Substitutions in a nanobody directed at a MoaD/ThiS family protein

A phenylalanine at the end of a β-strand, just ahead of a glycine and a short helix, marked the site examined here. The target was a MoaD/ThiS family protein from a Planctomycetaceae bacterium, and the binder was a 115-residue nanobody. All structures and binding outcomes were computed, and none was measured.

Target sequence: MLVVNLGSMSHITVEFFGIPRERAGTSCVQIEATTLGQVVEQLAGQFPEFANHCFDDNEISTHCLVAVNAIHFTRDLNWKLAPGDTVQFLSADVGG

Starting binder: EVQLVESGGGLVQAGESLRLSCAASGSISNIEWMGWYRQPPGKQREGVAAIVSNDRTYYAESVKGRFAISKANAKNTVYLQMNSLRPEDTAVYYCKVIADIDSYWGQGTQVTVSS

The predicted pose of the binder on its target:
Amino acid sequence: MLVVNLGSMSHITVEFFGIPRERAGTSCVQIEATTLGQVVEQLAGQFPEFANHCFDDNEISTHCLVAVNAIHFTRDLNWKLAPGDTVQFLSADVGG
Amino acid sequence: EVQLVESGGGLVQAGESLRLSCAASGSISNIEWMGWYRQPPGKQREGVAAIVSNDRTYYAESVKGRFAISKANAKNTVYLQMNSLRPEDTAVYYCKVIADIDSYWGQGTQVTVSS
Repeated sequence: MLVVNLGSMSHITVEFFGIPRERAGTSCVQIEATTLGQVVEQLAGQFPEFANHCFDDNEISTHCLVAVNAIHFTRDLNWKLAPGDTVQFLSADVGG
Repeated sequence: EVQLVESGGGLVQAGESLRLSCAASGSISNIEWMGWYRQPPGKQREGVAAIVSNDRTYYAESVKGRFAISKANAKNTVYLQMNSLRPEDTAVYYCKVIADIDSYWGQGTQVTVSS
């Protein structure tokens, strides 16, 4: 009611495609996060089969690409997220 | 093997329009994500627009209201309508497609906008 923390309502939609989607068992999920690293931590807790494929020691594995708002590819876990942002987990290039 | 063929680039004057096409050929199934990227001279490749499997679209702030992404599923083709072009839109434009578990990049098409 009276006090609202900066960034307290950073609702992030995470979308899964390809193998990430198969392993997560869903096409999307809502996460409260202000950085990409917080998204990674929460997904690792919620989706163990997805995490086994897409994360390696809390880093994004070479099997996975991550995009913010579908157009900014990044592996930087310190990437800041704003309310309403989306994060996409995609199959990486396999070269054939 | 899947190949992506971009077309529609060229030389135009500021304020004019171009329409880019990217057609996926070969044995391809279940396209989930299609997008356009560009590499301006001397700069890194940057995202322009994307369309995902449920037809949701995304745009870079610099092109919102001027560019429109669309697709023709029957032709495995993605389009980028580029209106009100500016000299800073000059770049090599690449398409990217994610189908099933594989992802592909096109070879690129040059867009040059003169003032």

Residues were numbered sequentially along each chain, without an antibody numbering scheme. Each step altered the binder and was compared with the incumbent, the best design up to that point.

Step 1. Trp33Arg replaced a CDR1 residue that packed against target Ala70 and Leu90. It left the nanobody a far weaker predicted binder and was discarded. No reliable pose emerged, so new contacts could not be assigned. A flexible, charged side chain was probably a poor substitute for a broad ring on this nonpolar surface.

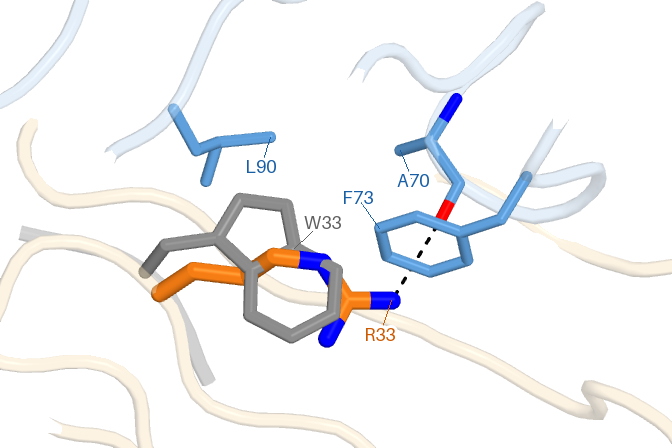
Trp33Arg near target Ala70, Phe73 and Leu90, with the old side chain in gray, the new one in orange and target residues in blue. Dashes in these pictures mark polar contacts in a single prediction; a bond that most other predictions lack is treated as absent in the text.

Step 2. Ile101Val shortened a CDR3 side chain resting on target Ile19. If it were made, binding would probably be unchanged, so the incumbent stood. Valine still touched Ile19 and also met target Glu22, while binder Tyr58 lost contact with target Thr86. The extra carbon of isoleucine apparently contributed little.

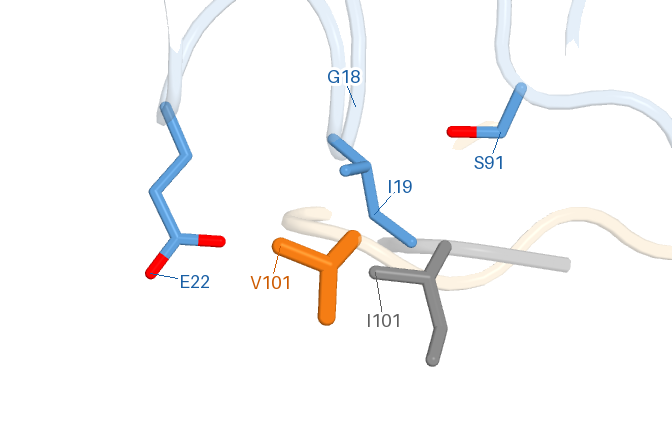
Ile101Val with target Gly18, Ile19, Glu22 and Ser91.

Step 3. Ile98Leu moved the branch point of a CDR3 side chain that lay against target Leu90. Predicted target engagement improved greatly, and this design became the incumbent. Leu98 packed on target Phe17 instead. Binder Tyr58 gained a hydrogen bond to target Thr86 and binder Ile101 met target Gly18, although binder Glu32 lost its bond to the Gly18 backbone. Branching farther from the main chain probably let leucine fit against the phenylalanine ring.

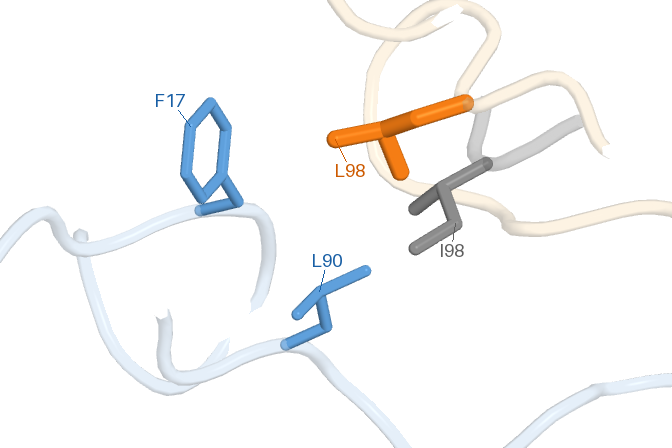
Ile98Leu with target Phe17 and Leu90.

Step 4. Tyr58Phe removed the hydroxyl from a CDR2 residue that covered target Asn69, Ala70 and Ile71 and hydrogen-bonded to Thr86. No effect on affinity was expected, and the incumbent was retained. Phenylalanine preserved the packing without the hydrogen bond, while binder Val52 came off target Phe17. The hydroxyl therefore seemed dispensable.

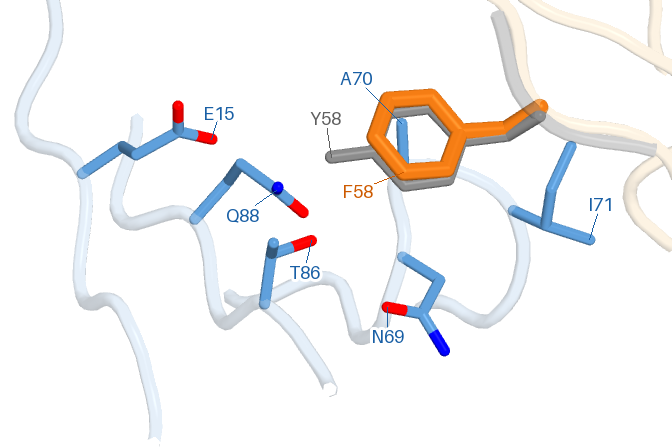
Tyr58Phe with target Asn69, Ala70, Ile71 and Thr86.

Step 5. Tyr58Leu put an aliphatic side chain in place of the same tyrosine on the target's Asn69–Ile71 loop. The prediction read as a probable loss in affinity, and the substitution was dropped. Leucine reached only Asn69, and binder Val52 again left target Phe17. Since that second change also accompanied phenylalanine, poorer coverage of the loop was the likelier cause.

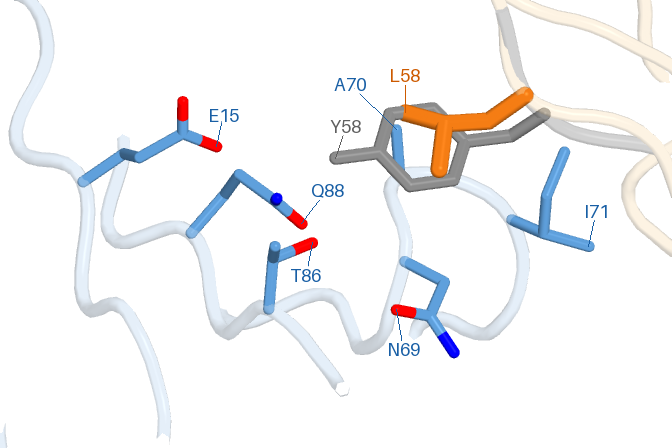
Tyr58Leu with target Asn69, Ala70, Ile71 and Thr86.

Step 6. Ala50Met enlarged a CDR2 residue that only grazed target Ala70 and Ile71. The result was a much weaker binder in the model, and it was not kept. The complex could not be placed with confidence. The space beside the target loop may have been too tight for methionine.

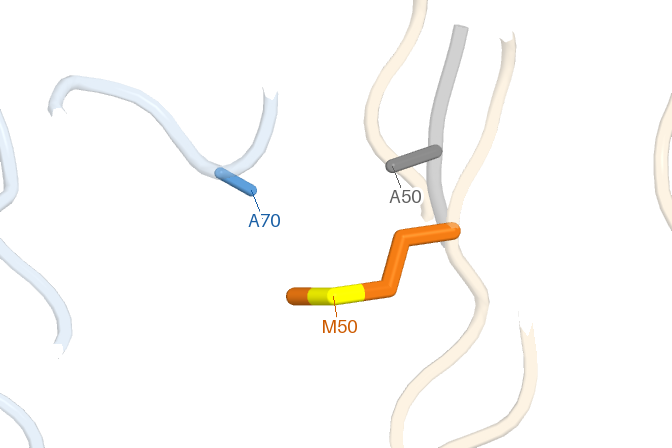
Ala50Met beside target Ala70.

Step 7. Ile101Leu reshaped the CDR3 residue that now rested on target Gly18. With this substitution, modelled binding improved, giving a new incumbent. Leu101 touched target Gly18, Ile19 and Glu22, and its backbone hydrogen-bonded to Ser91. Binder Glu32 regained its bond to Gly18, binder Leu98 also met Gly18, and binder Gly47 formed a backbone bond with target Ile71. Hydrogen bonds from binder Tyr58 to target Thr86 and from binder Ser103 to target Asp93 were lost. Leucine may have seated CDR3 better against the start of the helix in this background.

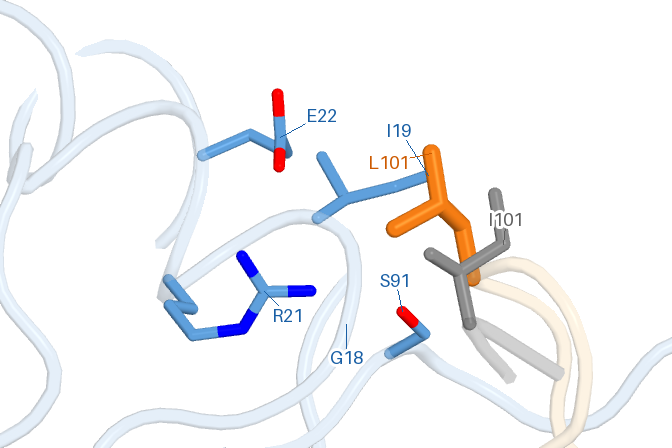
Ile101Leu with target Gly18, Ile19, Glu22 and Ser91.

Step 8. Val52Met lengthened a CDR2 side chain that contacted target Phe17. Computed engagement fell below that of the incumbent, which remained. Methionine touched Phe17 and target Gln88, but the pose shifted. Binder Trp33 and Tyr37 gained contacts around target Ala70, Ile71 and Phe73, whereas binder Glu32 lost its hold on target Phe17, Gly18 and Arg21. That trade was probably unfavorable.

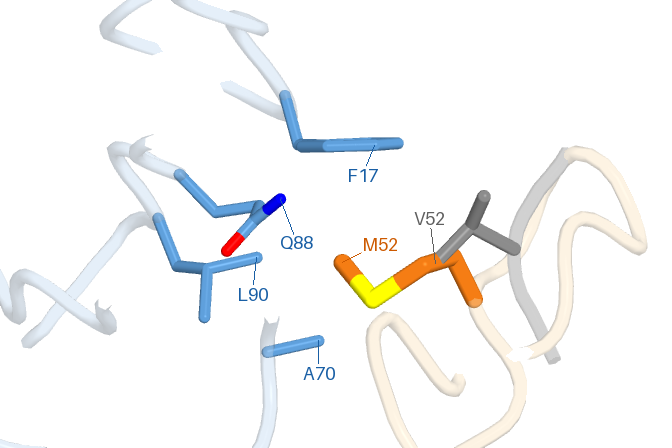
Val52Met with target Phe17, Ala70, Gln88 and Leu90.

Step 9. Trp33Phe + Thr57Ile altered the CDR1 ring lying on target Phe17, Ala70, Gln88 and Leu90, along with a CDR2 residue that had no persistent target contact. The expected effect on affinity was negligible, and neither substitution was adopted. Phe33 kept all of those partners except Gln88, Ile57 made no lasting contact, and binder Tyr58 bonded to target Thr86. A smaller aromatic ring appeared adequate, although the substitutions were not tested separately.

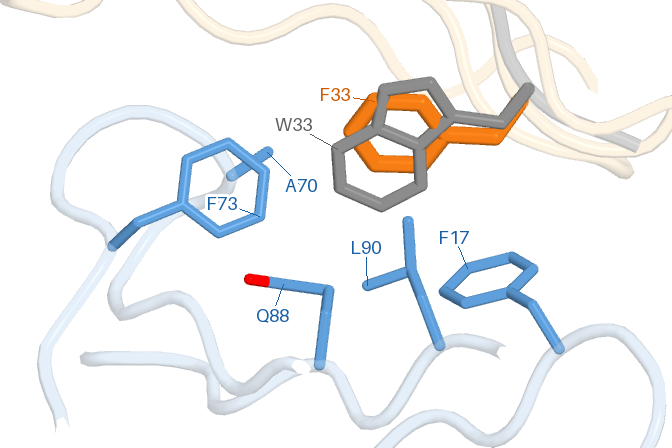
Trp33Phe with target Phe17, Ala70, Gln88 and Leu90.

Step 10. Glu32Arg reversed the charge of a CDR1 residue that packed on target Phe17, bonded to the Gly18 backbone and formed a salt bridge with Arg21. The model pointed to a large loss in affinity, and the incumbent stood. Arg32 still touched Phe17 but placed its positive charge near Arg21, and binder Leu98 and Leu101 lost target Gly18 and Glu22, respectively. Exchanging attraction for repulsion was the likely cause.

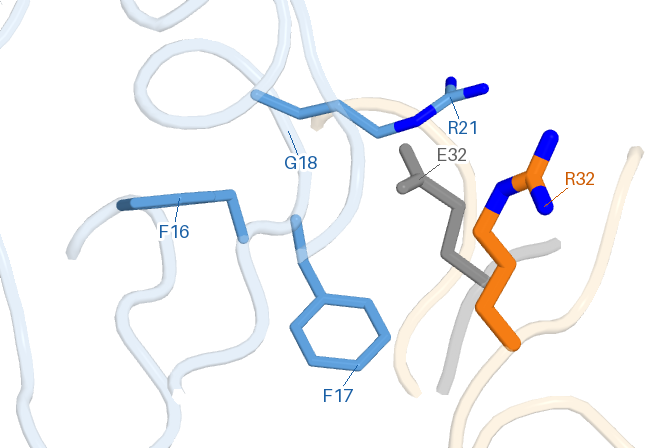
Glu32Arg with target Phe17, Gly18 and Arg21.

Step 11. Leu98Ile restored the starting residue where leucine touched target Phe17, Gly18 and Leu90. It left a weaker predicted binder and was rejected. Isoleucine retained only Leu90, and neighboring CDR3 contacts rearranged. Together with step 3, this suggested that reaching Phe17 was leucine's advantage.

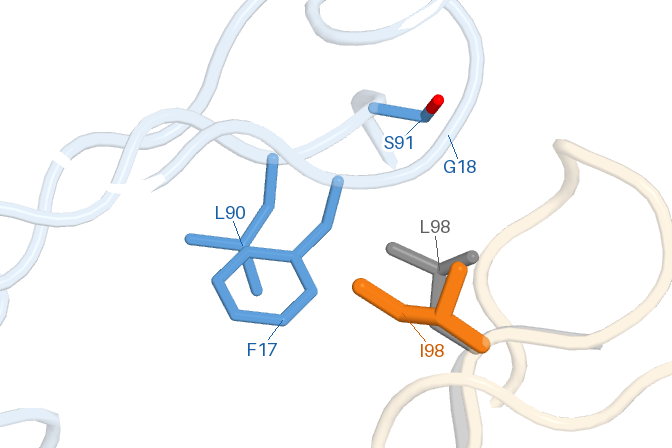
Leu98Ile with target Phe17, Gly18 and Leu90.

Step 12. Tyr58Leu was tried on the current incumbent, where the tyrosine covered target Asn69, Ala70 and Ile71 and hydrogen-bonded to Glu15. If it were made, binding would probably be severely compromised, so tyrosine stayed. Leucine touched Asn69 and Ala70 but missed Ile71 and Glu15. Binder Glu32 lost its bond to target Gly18, and binder Leu98 lost target Gly18 and Leu90. Removing the ring seemed to loosen distant parts of the interface too.

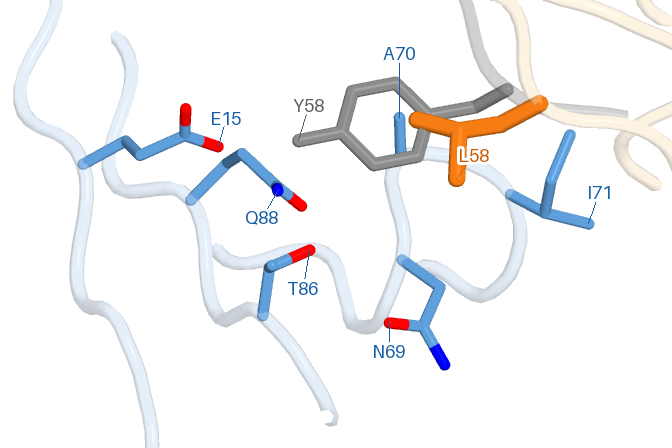
Tyr58Leu with target Glu15, Asn69, Ala70 and Ile71.

Step 13. Tyr58Asn placed a small polar residue where tyrosine met target Glu15 and the Asn69–Ile71 loop. Predicted engagement was reduced, and the incumbent was unchanged. Asparagine touched Asn69 and Ile71 but neither Ala70 nor Glu15. Binder Trp33 and Tyr37 gained some packing, while contacts with target Phe17 and Gly18 thinned. Of the replacements tried here, only phenylalanine matched tyrosine, implying a preference for an aromatic ring.

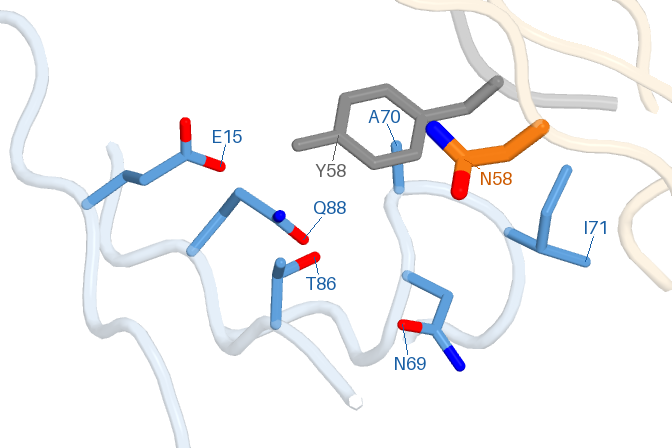
Tyr58Asn with target Glu15, Asn69, Ala70 and Ile71.

Step 14. Tyr104Trp enlarged a CDR3 ring that packed on Val94 in the target's C-terminal tail. The computed effect on affinity was strongly detrimental, and the substitution was discarded. Tryptophan made no stable target contact, binder Leu101 and Ser103 lost their hydrogen bonds to target Ser91, and binder Leu98 left target Gly18. The bulkier ring may have disturbed the fit between CDR3 and the tail.

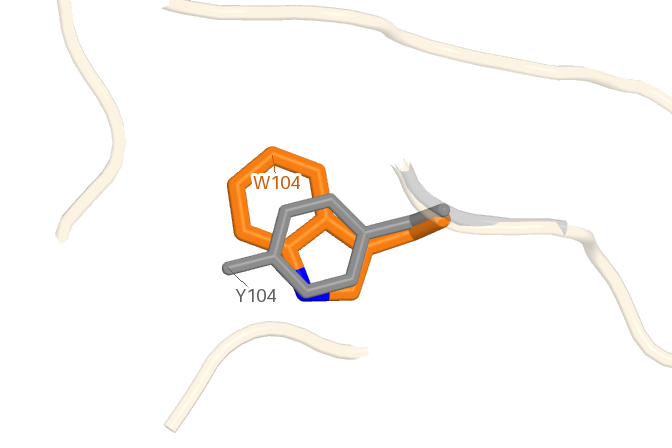
Tyr104Trp, with the old binder laid onto the new pose and no target residue close enough to be drawn.

Step 15. Ser103Ala removed a hydroxyl from a CDR3 residue that touched target Asp93 and hydrogen-bonded to the backbones of Ser91 and Val94. A large loss in affinity was the predicted result, and serine was kept. Alanine only brushed these residues, binder Trp105 lost a hydrogen bond to Asp93, and both CDR3 leucines lost some packing. The hydroxyl probably helped hold the target's tail alongside the loop.

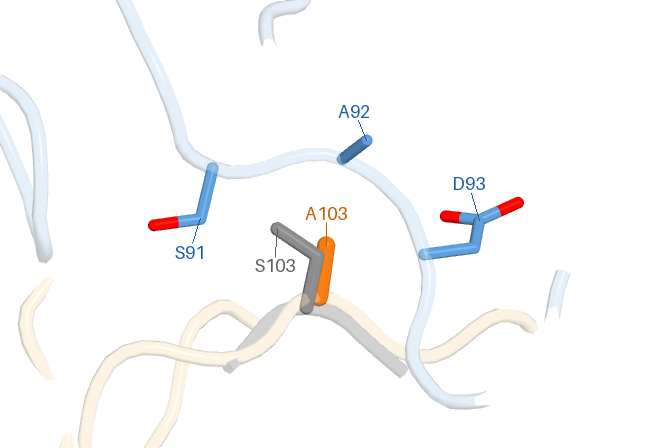
Ser103Ala with target Ser91, Ala92 and Asp93.

Step 16. Val52Met + Lys96Phe changed the CDR2 valine on target Phe17 and a CDR3 lysine that packed on target Phe73 and formed a salt bridge with Asp93. The pair left the nanobody a stronger predicted binder and became the incumbent. Met52 touched target Gln88, and Phe96 packed on Phe73 without the salt bridge. Binder Trp33 gained target Ala67 and Phe73, and binder Tyr37 gained target Ile71, although some contacts with target Glu15 and Gly18 disappeared. Because Val52Met alone had been unfavorable in the same background, Phe96 probably made the difference by building up an aromatic cluster around Phe73. Whether it needed Met52 was not tested.

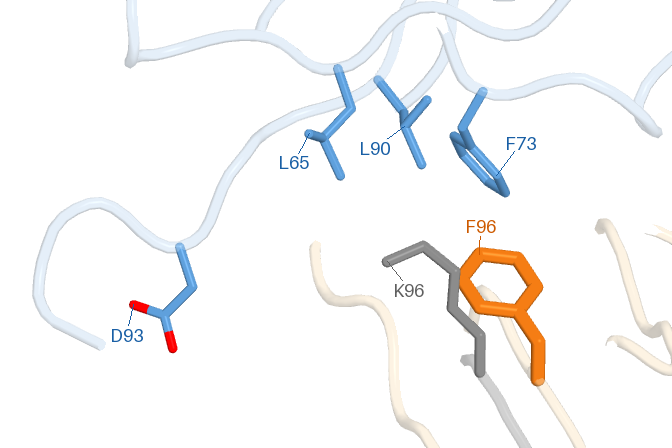
Lys96Phe with target Leu65, Phe73, Leu90 and Asp93.

Step 17. Leu101Ile returned isoleucine to a position where leucine now touched only target Gly18. Binding would probably be unaffected by this substitution, so the incumbent stood. Isoleucine made the same contact. The broader packing that leucine showed in step 7 was absent from this background, which may explain why the isomers were now equivalent.

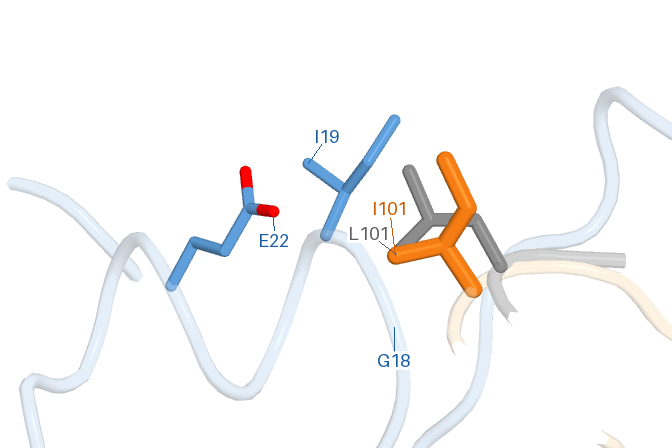
Leu101Ile with target Gly18, Ile19 and Glu22.

The best design overall was that of step 16, which carried Val52Met + Lys96Phe + Ile98Leu + Ile101Leu. It had a confidently modelled interface and was predicted to bind far better than the starting nanobody.

Final binder: EVQLVESGGGLVQAGESLRLSCAASGSISNIEWMGWYRQPPGKQREGVAAIMSNDRTYYAESVKGRFAISKANAKNTVYLQMNSLRPEDTAVYYCFVLADLDSYWGQGTQVTVSS

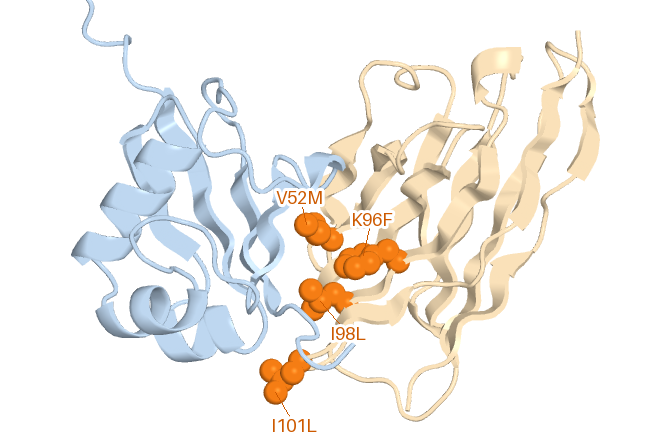
The final complex, with the target in pale blue, the binder in pale orange and the side chains that differ from the start as orange spheres.

The predictions favored a binder that covered the target's nonpolar surface around Phe17, Ala70, Phe73 and Leu90 while pairing an acidic residue, binder Glu32, with target Arg21. They favored aromatic rings at binder position 33, over the center of that surface, and at 58, along the target's Asn69–Ile71 loop. Leucine was preferred at binder position 98, where it reached target Phe17. Phenylalanine at 96, in combination with methionine at 52, joined binder Trp33, Tyr37 and Trp105 around target Phe73. Binder position 101 accepted branched aliphatic residues, with leucine ahead in only one background. Binder Ser103 and Tyr104 were best left in place, although they were tested before the last accepted change and were not among the final design's main contacts. The predictions disfavored arginine at binder positions 32 and 33, added bulk at 50 or 104, nonaromatic residues at 58, isoleucine at 98, alanine at 103, and methionine at 52 on its own.